# Editing an antibody against an S1 motif domain-containing protein

Target, an S1 motif domain-containing protein: MRQGVLMLTDHQECRVTVTAVAPVGVLVDADGDEGFIDQAKLPSWWSDVPHVSVGDRLRAVVLDASRTPPRLSALPGDMRRAETLRRTGQ

Starting antibody Fv, numbered sequentially along each chain: VH: QVQLVQSGSEVKKPGASVKVSCKASGYTFTDEIISWVRQAPGQGLEWMGWIDRNEDLTKYGNNLQGRVTVTTDTSTATAYMEVRSLTSDDTAVYYCARFYYDEDDDSDEVWGQGTLVTVSS VL: DVVMTQSPLSLPVTLGQPASISCRSSQSFPEIFSEYYLNWFQQRPGQSPRRLIYKVSIRDSGVPDRFSGSGSGTTFTLKISRVEAEDVGIYYCMQDYFFPPTFGQGTKVEIK

Computed backbone of the complex, before any changes:
Amino acid sequence: MRQGVLMLTDHQECRVTVTAVAPVGVLVDADGDEGFIDQAKLPSWWSDVPHVSVGDRLRAVVLDASRTPPRLSALPGDMRRAETLRRTGQ
Amino acid sequence: QVQLVQSGSEVKKPGASVKVSCKASGYTFTDEIISWVRQAPGQGLEWMGWIDRNEDLTKYGNNLQGRVTVTTDTSTATAYMEVRSLTSDDTAVYYCARFYYDEDDDSDEVWGQGTLVTVSS
Amino acid sequence: DVVMTQSPLSLPVTLGQPASISCRSSQSFPEIFSEYYLNWFQQRPGQSPRRLIYKVSIRDSGVPDRFSGSGSGTTFTLKISRVEAEDVGIYYCMQDYFFPPTFGQGTKVEIK
Repeated sequence: MRQGVLMLTDHQECRVTVTAVAPVGVLVDADGDEGFIDQAKLPSWWSDVPHVSVGDRLRAVVLDASRTPPRLSALPGDMRRAETLRRTGQ
Repeated sequence: QVQLVQSGSEVKKPGASVKVSCKASGYTFTDEIISWVRQAPGQGLEWMGWIDRNEDLTKYGNNLQGRVTVTTDTSTATAYMEVRSLTSDDTAVYYCARFYYDEDDDSDEVWGQGTLVTVSS
Repeated sequence: DVVMTQSPLSLPVTLGQPASISCRSSQSFPEIFSEYYLNWFQQRPGQSPRRLIYKVSIRDSGVPDRFSGSGSGTTFTLKISRVEAEDVGIYYCMQDYFFPPTFGQGTKVEIK
């Protein structure tokens, strides 16, 4: 059991590794913490580029740490909004 | 008090285009996805497409791909849906709705009041 | 596209009695993500649709507890434990697990 591990927190940026893929999104690992990125929060879902695969590494931001698993986004706009929220103490 | 208010009903001839507006109020624009759904008279509901209003990203259903364009104007909190090359099969009530909720499964669900588009010669 | 098939299509009910609507999908929804993306909507006469249930069984805000949802795999059920006059309308199931989202054909509930 990990001692003193900090849980993911809202607006936190992290790098994640895809651990499972489904039509609705992907499960990810964020340094030992589980997360979920909904399909609409993946840039590849909106475009013609290949879908993400297990083992892919993504930049992401925590949208809602209170969910099980926490909800994250890989959208650049969500990362920009989270940066603003972190600076203002929100 | 999230509200979606749509533009009024329209009558169009075959071959024309229609553009329906959907104005949002009572919430922030961040992380908002607007869906478009239509309902032909006496028929069920058909999903048409999504737009992420903050990212200006769109994705469309298979039946209308190529004839439908969804756009947004963030400064006015308004989403638009345009259907081109109308036929009588496009006669329907068109709804905008917010019911996609990837960040919060219990987030607010809201529908516009609907816009009747009638296509007749 | 995933086909959602509702039964019955017409459901005359007596006030105060239970009602049950079935929805069957052409594709099975796996449990791996602990989330079923199966929803139920109500459309009262002359009104826009309203979501009643999401994730198979979770009532949306303000929905009376006489509405309940259940099911898994390919078969899902909406139940109204005691039908009231305000429950008249058309009920739709919708899946948004597979793209694109798809609706059932609707079940018209009427008071007989």

Binding was never measured; all structures and effects described here are computed predictions.

## Light-chain Phe33→Leu/Tyr37→Leu/Lys55→Arg

This variant was disfavored by the calculation, so the starting sequence remained the working design. Light-chain Phe33 and Tyr37, in CDR-L1, had covered a nonpolar target patch: Phe33 against Ala22, Leu27 and Phe36, and Tyr37 against Val24. Smaller leucines may have covered it less well, while arginine kept a positive charge at a position near target Arg67. No reliable pose emerged to test either idea.

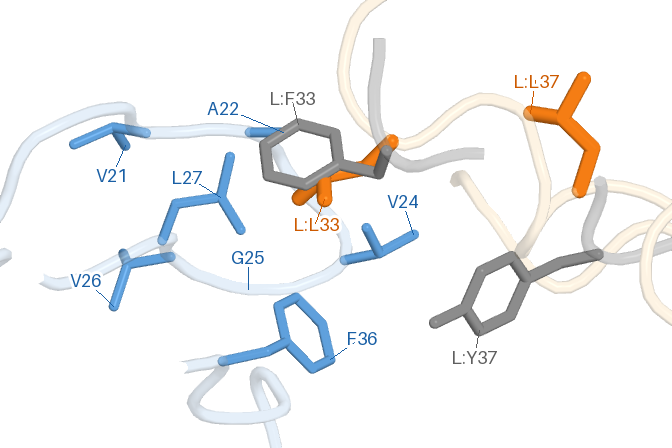
Light-chain Phe33→Leu/Tyr37→Leu near target Ala22, Val24, Leu27 and Phe36, with old side chains gray, new ones orange and target residues blue. These views use one predicted model apiece and draw its polar contacts as dashes; a bond that most other predictions lack is treated as absent in the text.

## Light-chain Phe33→His

Computed binding went down with this single edit, which was dropped. The binding geometry became uncertain. Histidine keeps a ring but is more polar than phenylalanine, so it probably suited target Ala22, Leu27 and Phe36 less well.

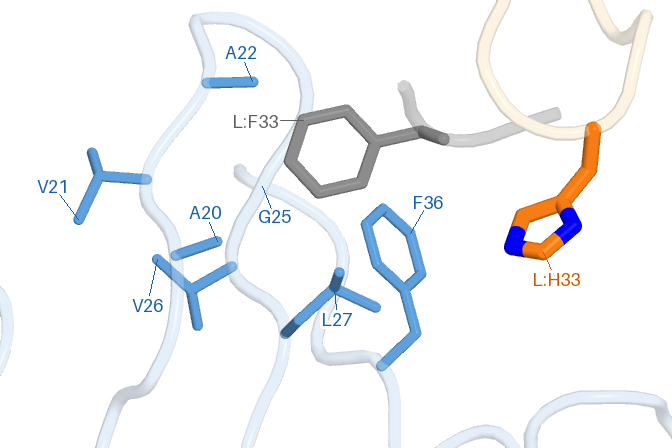
Light-chain Phe33→His, laid onto the earlier pose, near target Ala22, Leu27 and Phe36.

## Heavy-chain Ile33→Val/Asp102→Leu

The pair left computed binding about level and was not adopted. Heavy-chain Ile33 in CDR-H1 had grazed target Ala40, whereas the shorter valine made no lasting contact. In CDR-H3, Leu102 removed a like-charge pairing with target Asp38 and rested against Asp38 and Lys41. Relieving an apparent repulsion brought no net gain here.

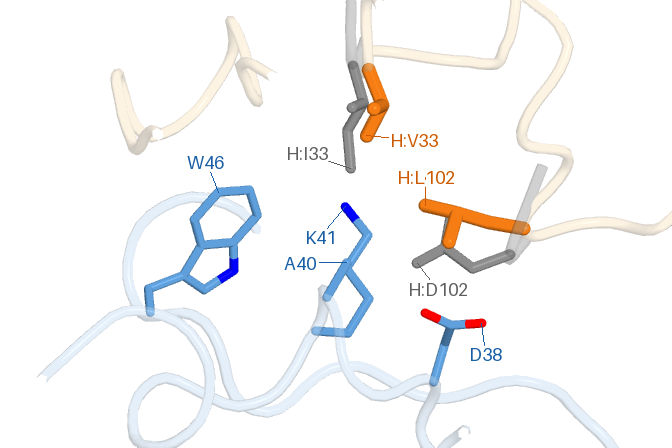
Heavy-chain Ile33→Val/Asp102→Leu near target Asp38, Ala40, Lys41 and Trp46.

## Heavy-chain Glu103→Lys and light-chain Tyr37→Phe/Tyr97→Trp

These edits were predicted to impair binding and were discarded. Heavy-chain Glu103 had skimmed target Asp64 and Arg67, while light-chain Tyr37 met target Val24 and Tyr97, in CDR-L3, met Pro23 and Val24. With no dependable pose, the effects of the charge reversal, the lost hydroxyl and the larger ring could not be separated.

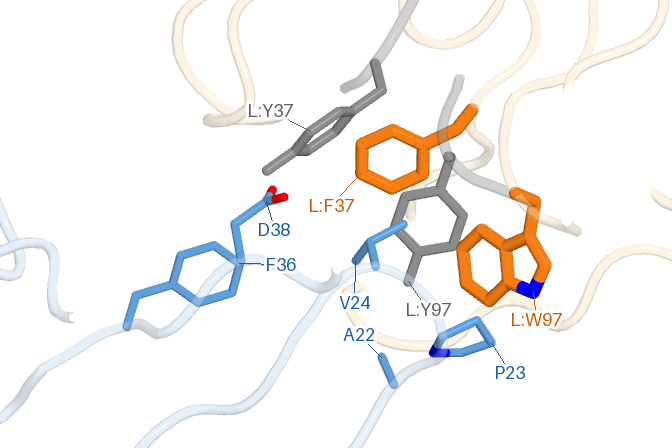
Light-chain Tyr37→Phe/Tyr97→Trp near target Pro23, Val24 and Phe36.

## Heavy-chain Tyr100→Trp

The calculation favored this edit, and the variant became the working design. Neither ring made a steady target contact from this CDR-H3 position. However, heavy-chain Asp31 now reached target Arg81, and heavy-chain Ile33 settled against target Trp46. The larger ring may have acted indirectly, by adjusting how the neighboring loop sat.

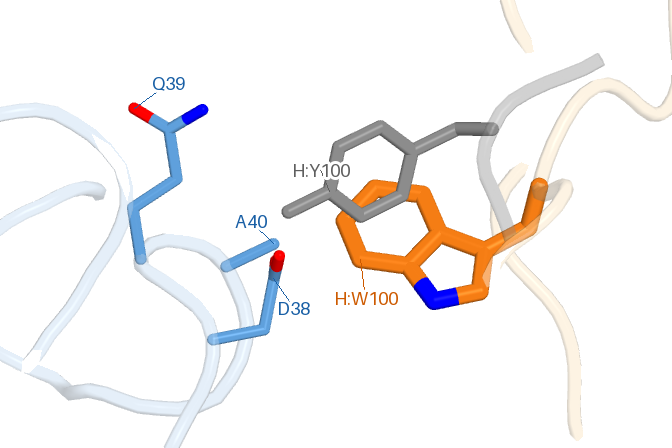
Heavy-chain Tyr100→Trp near target Asp38, Gln39 and Ala40.

## Heavy-chain Leu57→Arg

Computed binding fell sharply, and leucine was retained. Heavy-chain Leu57, in CDR-H2, had lain against Trp46 in a target helix. The variant could not be placed with confidence, suggesting that a long, charged side chain was a poor substitute beside that aromatic ring.

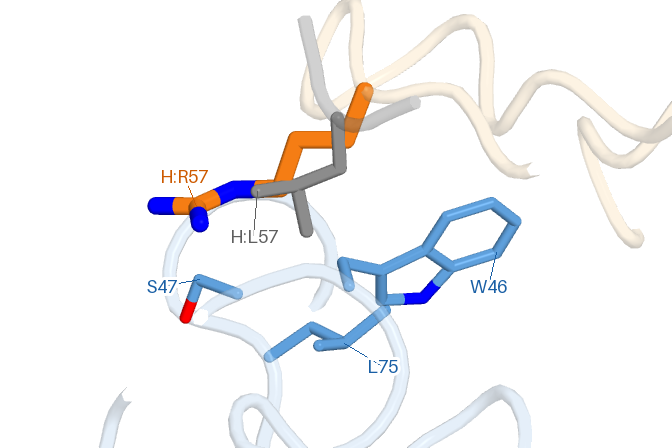
Heavy-chain Leu57→Arg near target Trp46, Ser47 and Leu75.

## Heavy-chain Ile33→Arg and light-chain Phe33→Asp/Tyr97→Gly

This combination was expected to hurt badly and was set aside. Heavy-chain Ile33 had contacted target Trp46, light-chain Phe33 the patch around target Leu27, and light-chain Tyr97 target Pro23 and Val24. No trustworthy pose remained. Putting charges at nonpolar contacts and deleting a ring are all plausible causes.

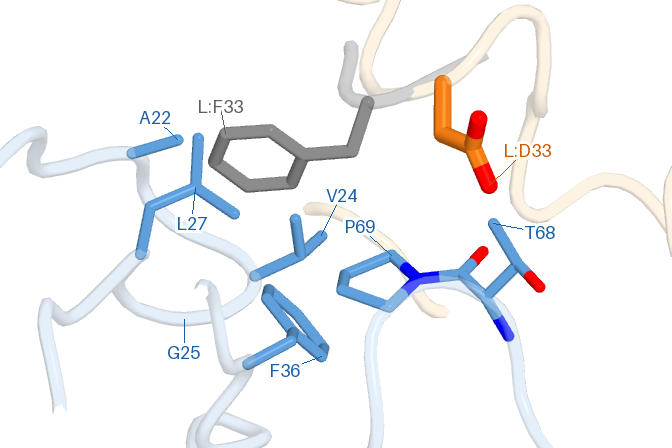
Light-chain Phe33→Asp, laid onto the earlier pose, near target Ala22, Leu27 and Phe36.

## Heavy-chain Leu57→Phe/Lys59→Tyr and light-chain Asp96→Ser

The variant was strongly disfavored by the calculation and went no further. Heavy-chain Leu57 had touched target Trp46, while Lys59 lay along target Trp45 and Trp46 and hydrogen-bonded to the Trp45 backbone. Light-chain Asp96 had only brushed target Val24 and Gln39. Crowding by the new rings or loss of the hydrogen bond might explain the result, but the pose was too uncertain to tell.

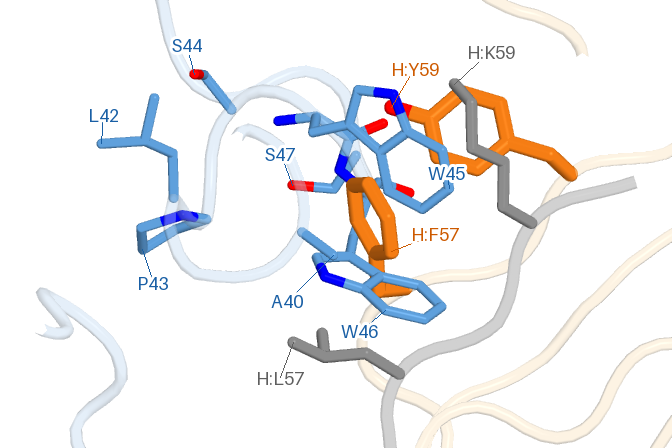
Heavy-chain Leu57→Phe/Lys59→Tyr, laid onto the earlier pose, near target Trp45 and Trp46.

## Heavy-chain Tyr101→Thr

This edit was predicted to improve binding and joined Trp100 in the working design. Neither residue at this CDR-H3 position held a target contact. The adjacent heavy-chain Trp100, however, gained a hydrogen bond to target Asp38 and packing against Gln39 and Trp45. A smaller neighbor may have let the tryptophan settle into the interface.

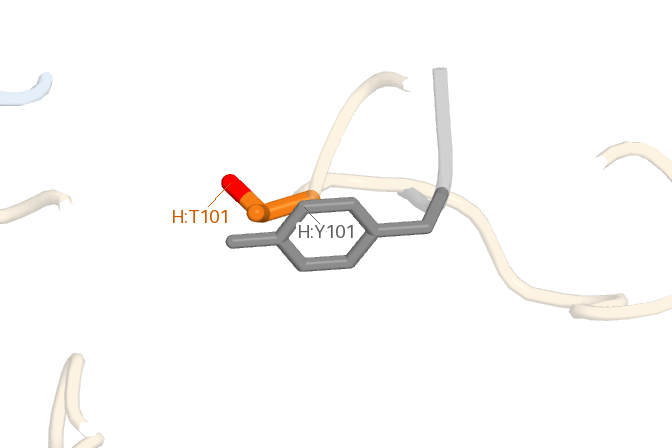
Heavy-chain Tyr101→Thr, with no target residue close enough to be drawn.

## Light-chain Tyr97→His

Computed binding dropped steeply, so tyrosine stayed. Histidine kept the contact with target Val24 but lost Pro23, and heavy-chain Trp100 lost its hold on target Asp38 and Gln39. New contacts, from heavy-chain Asp105 to target Arg67 and light-chain Ile32 to target Ala22, did not compensate. The tyrosine probably helped position the wider interface.

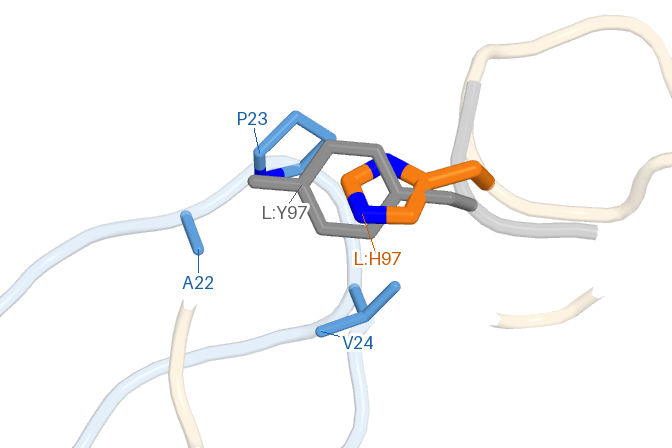
Light-chain Tyr97→His near target Ala22, Pro23 and Val24.

## Heavy-chain Ile33→Leu/Asp104→Met and light-chain Tyr37→Pro

Together these edits were predicted to impair binding severely, and none was kept. Heavy-chain Asp104 had formed a salt bridge with target Arg67, despite lying near target Asp64, and methionine cannot do that. Heavy-chain Ile33 had met target Trp46, and light-chain Tyr37 target Val24, where proline could also have distorted the antibody's loop. No reliable pose was available to assign the loss.

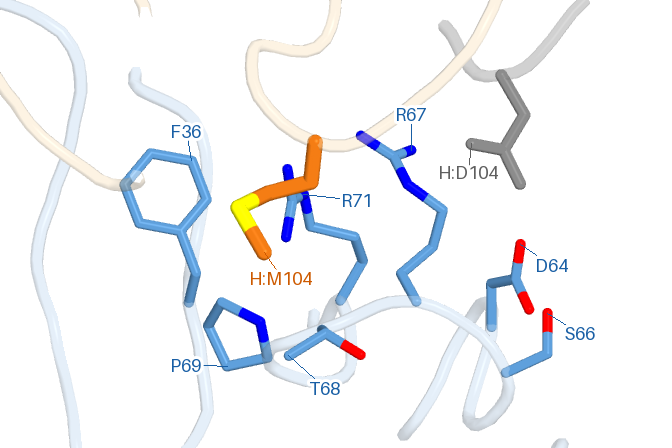
Heavy-chain Asp104→Met, laid onto the earlier pose, near target Asp64, Arg67 and Arg71.

## Heavy-chain Glu103→Ser and light-chain Ile32→Phe/Phe33→Ile

Computed binding went up, and all three edits entered the working design. Light-chain Ile32 had scarcely reached target Ala22, but Phe32 spread across Ala22, Val24, Leu27 and Phe36. Light-chain Ile33 kept target Leu27 and Phe36, giving up Ala20 and Ala22 while adding Pro69. Heavy-chain Ser103, like the glutamate, only grazed target Arg67. Moving the ring plausibly covered the patch better, although no edit was tested alone.

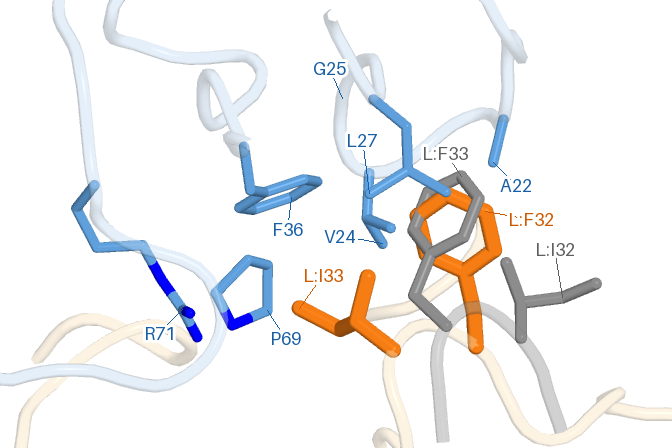
Light-chain Ile32→Phe/Phe33→Ile near target Ala22, Val24, Leu27, Phe36 and Pro69.

## Heavy-chain Thr58→Ser and light-chain Phe99→Trp

The calculation disfavored this pair, and it was dropped. Heavy-chain position 58 still brushed target Trp46, and light-chain position 99 still lay against target Trp45. Elsewhere, heavy-chain Glu55 lost packing with target Gly77, and heavy-chain Trp100 with target Gln39. The bulkier ring may have shifted the fit without reaching new partners.

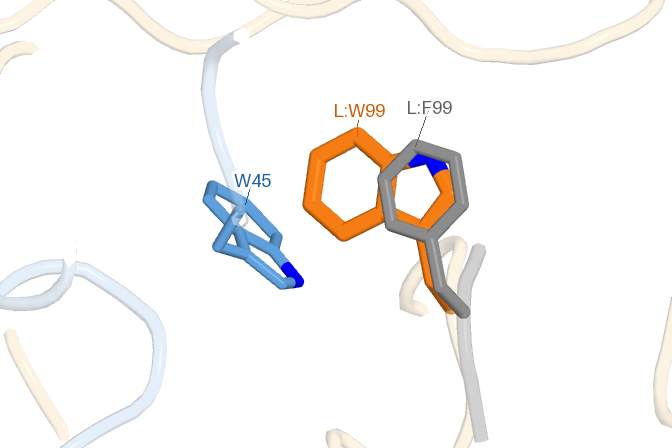
Light-chain Phe99→Trp beside target Trp45.

## Heavy-chain Arg53→Pro and light-chain Phe29→Leu

This pair was expected to help and was carried into the working design. Neither position steadily touched the target, before or after. Yet target Arg81 gained a backbone hydrogen bond with heavy-chain Thr30 and a salt bridge with heavy-chain Asp31, while heavy-chain Glu55 lost packing with target Gly77. Proline may have stiffened CDR-H2, or losing a positive charge may have eased the approach of Arg81; the light-chain edit could also have contributed.

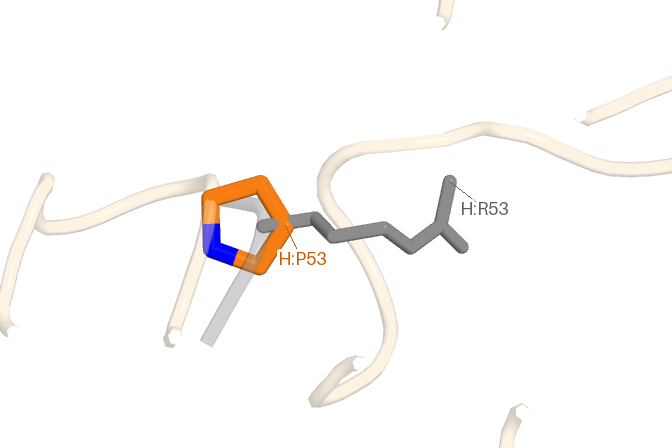
Heavy-chain Arg53→Pro, with no target residue near enough to be shown.

## Heavy-chain Asn54→Asp and light-chain Phe98→Tyr

Computed binding barely moved, and the working design stood. Heavy-chain Asn54 had skimmed target Gly77, Asp78 and Arg81; aspartate no longer reached Arg81. Light-chain position 98 met target Pro23 with either ring. Heavy-chain Thr30 lost its bond to Arg81, perhaps offset by heavy-chain Glu55 escaping the like charge of target Asp78.

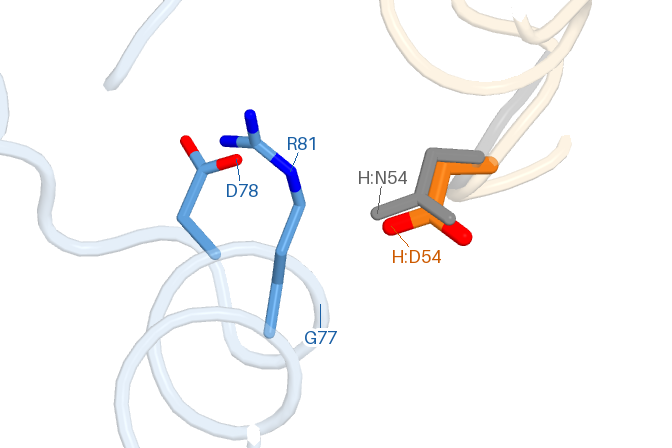
Heavy-chain Asn54→Asp near target Gly77, Asp78 and Arg81.

## Heavy-chain Asp31→Pro/Leu57→Gln/Thr58→Leu

These edits were expected to hurt and were not retained. Heavy-chain Pro31 touched target Arg81 but could not form the salt bridge, and the Thr30 hydrogen bond also disappeared. Heavy-chain Gln57 still lay against target Trp46, with Leu58 at its fringe. The weakened hold on Arg81 may have outweighed a new salt bridge between light-chain Glu35 and target Arg67.

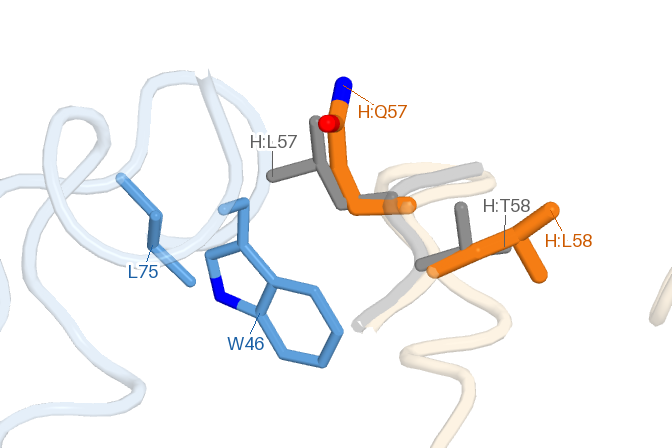
Heavy-chain Leu57→Gln/Thr58→Leu near target Trp46 and Leu75.

## Heavy-chain Asn54→Asp/Glu109→Met

The calculation showed no clear preference, so the working design was unchanged. This time heavy-chain Asp54 formed salt bridges with target Arg80 and Arg81, while position 109 remained out of contact. Other gains included light-chain Glu35 pairing with target Arg67, but heavy-chain Thr30 and Trp100 lost their hydrogen bonds to target Arg81 and Asp38. Gains and losses apparently balanced.

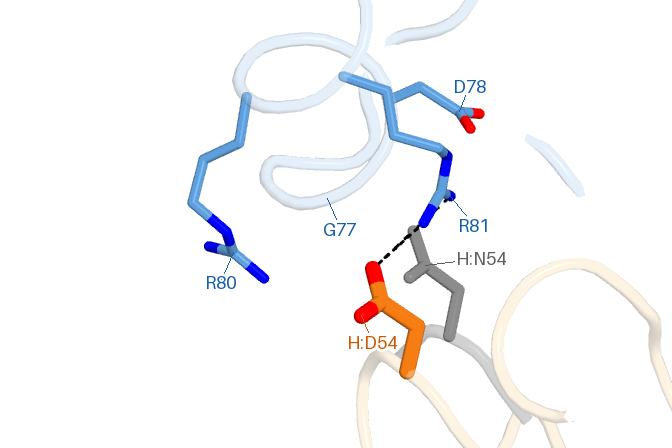
Heavy-chain Asn54→Asp near target Asp78, Arg80 and Arg81.

## The final design and what the predictions favor

The best design carried heavy-chain Arg53→Pro/Tyr100→Trp/Tyr101→Thr/Glu103→Ser and light-chain Phe29→Leu/Ile32→Phe/Phe33→Ile. Its computed binding was far better than the start's, with a confidently modelled interface.

Final sequence: VH: QVQLVQSGSEVKKPGASVKVSCKASGYTFTDEIISWVRQAPGQGLEWMGWIDPNEDLTKYGNNLQGRVTVTTDTSTATAYMEVRSLTSDDTAVYYCARFWTDSDDDSDEVWGQGTLVTVSS VL: DVVMTQSPLSLPVTLGQPASISCRSSQSLPEFISEYYLNWFQQRPGQSPRRLIYKVSIRDSGVPDRFSGSGSGTTFTLKISRVEAEDVGIYYCMQDYFFPPTFGQGTKVEIK

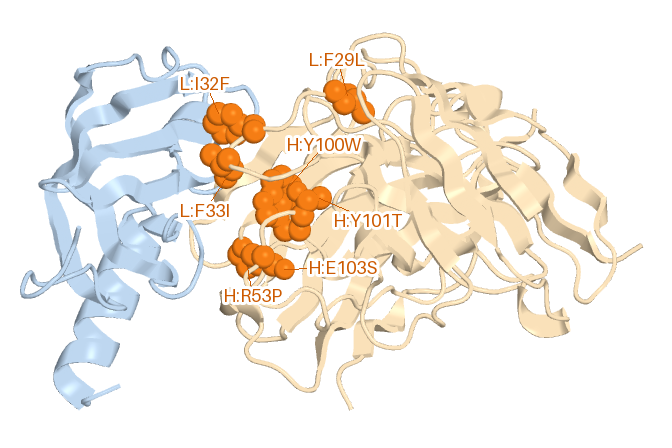
The final complex, with the target pale blue, the antibody pale orange and side chains that differ from the start as orange spheres.

The predictions favor nonpolar cover on two target surfaces. The patch spanning Ala22, Pro23, Val24, Leu27 and Phe36 was served by light-chain Phe32, Ile33, Tyr37, Tyr97 and Phe98. Target Trp45 and Trp46 were enclosed by heavy-chain Ile33, Trp50, Leu57 and Trp100 and light-chain Phe99, with heavy-chain Lys59 bonding to the Trp45 backbone. Heavy-chain Trp100 also bonded to target Asp38, but only with small Thr101 beside it.

Around these surfaces, the predictions favor acidic partners for the target's arginines: heavy-chain Asp31 for Arg81, heavy-chain Asp102 for Arg67 and Arg71, and light-chain Glu35 for Arg71. They argue against histidine at light-chain 33 or 97, arginine at heavy-chain 57, and trading established hydrogen bonds for extra salt bridges in the expectation of a gain. Positions outside direct contact also deserve attention, since several favored variants appeared to work by repositioning their neighbors.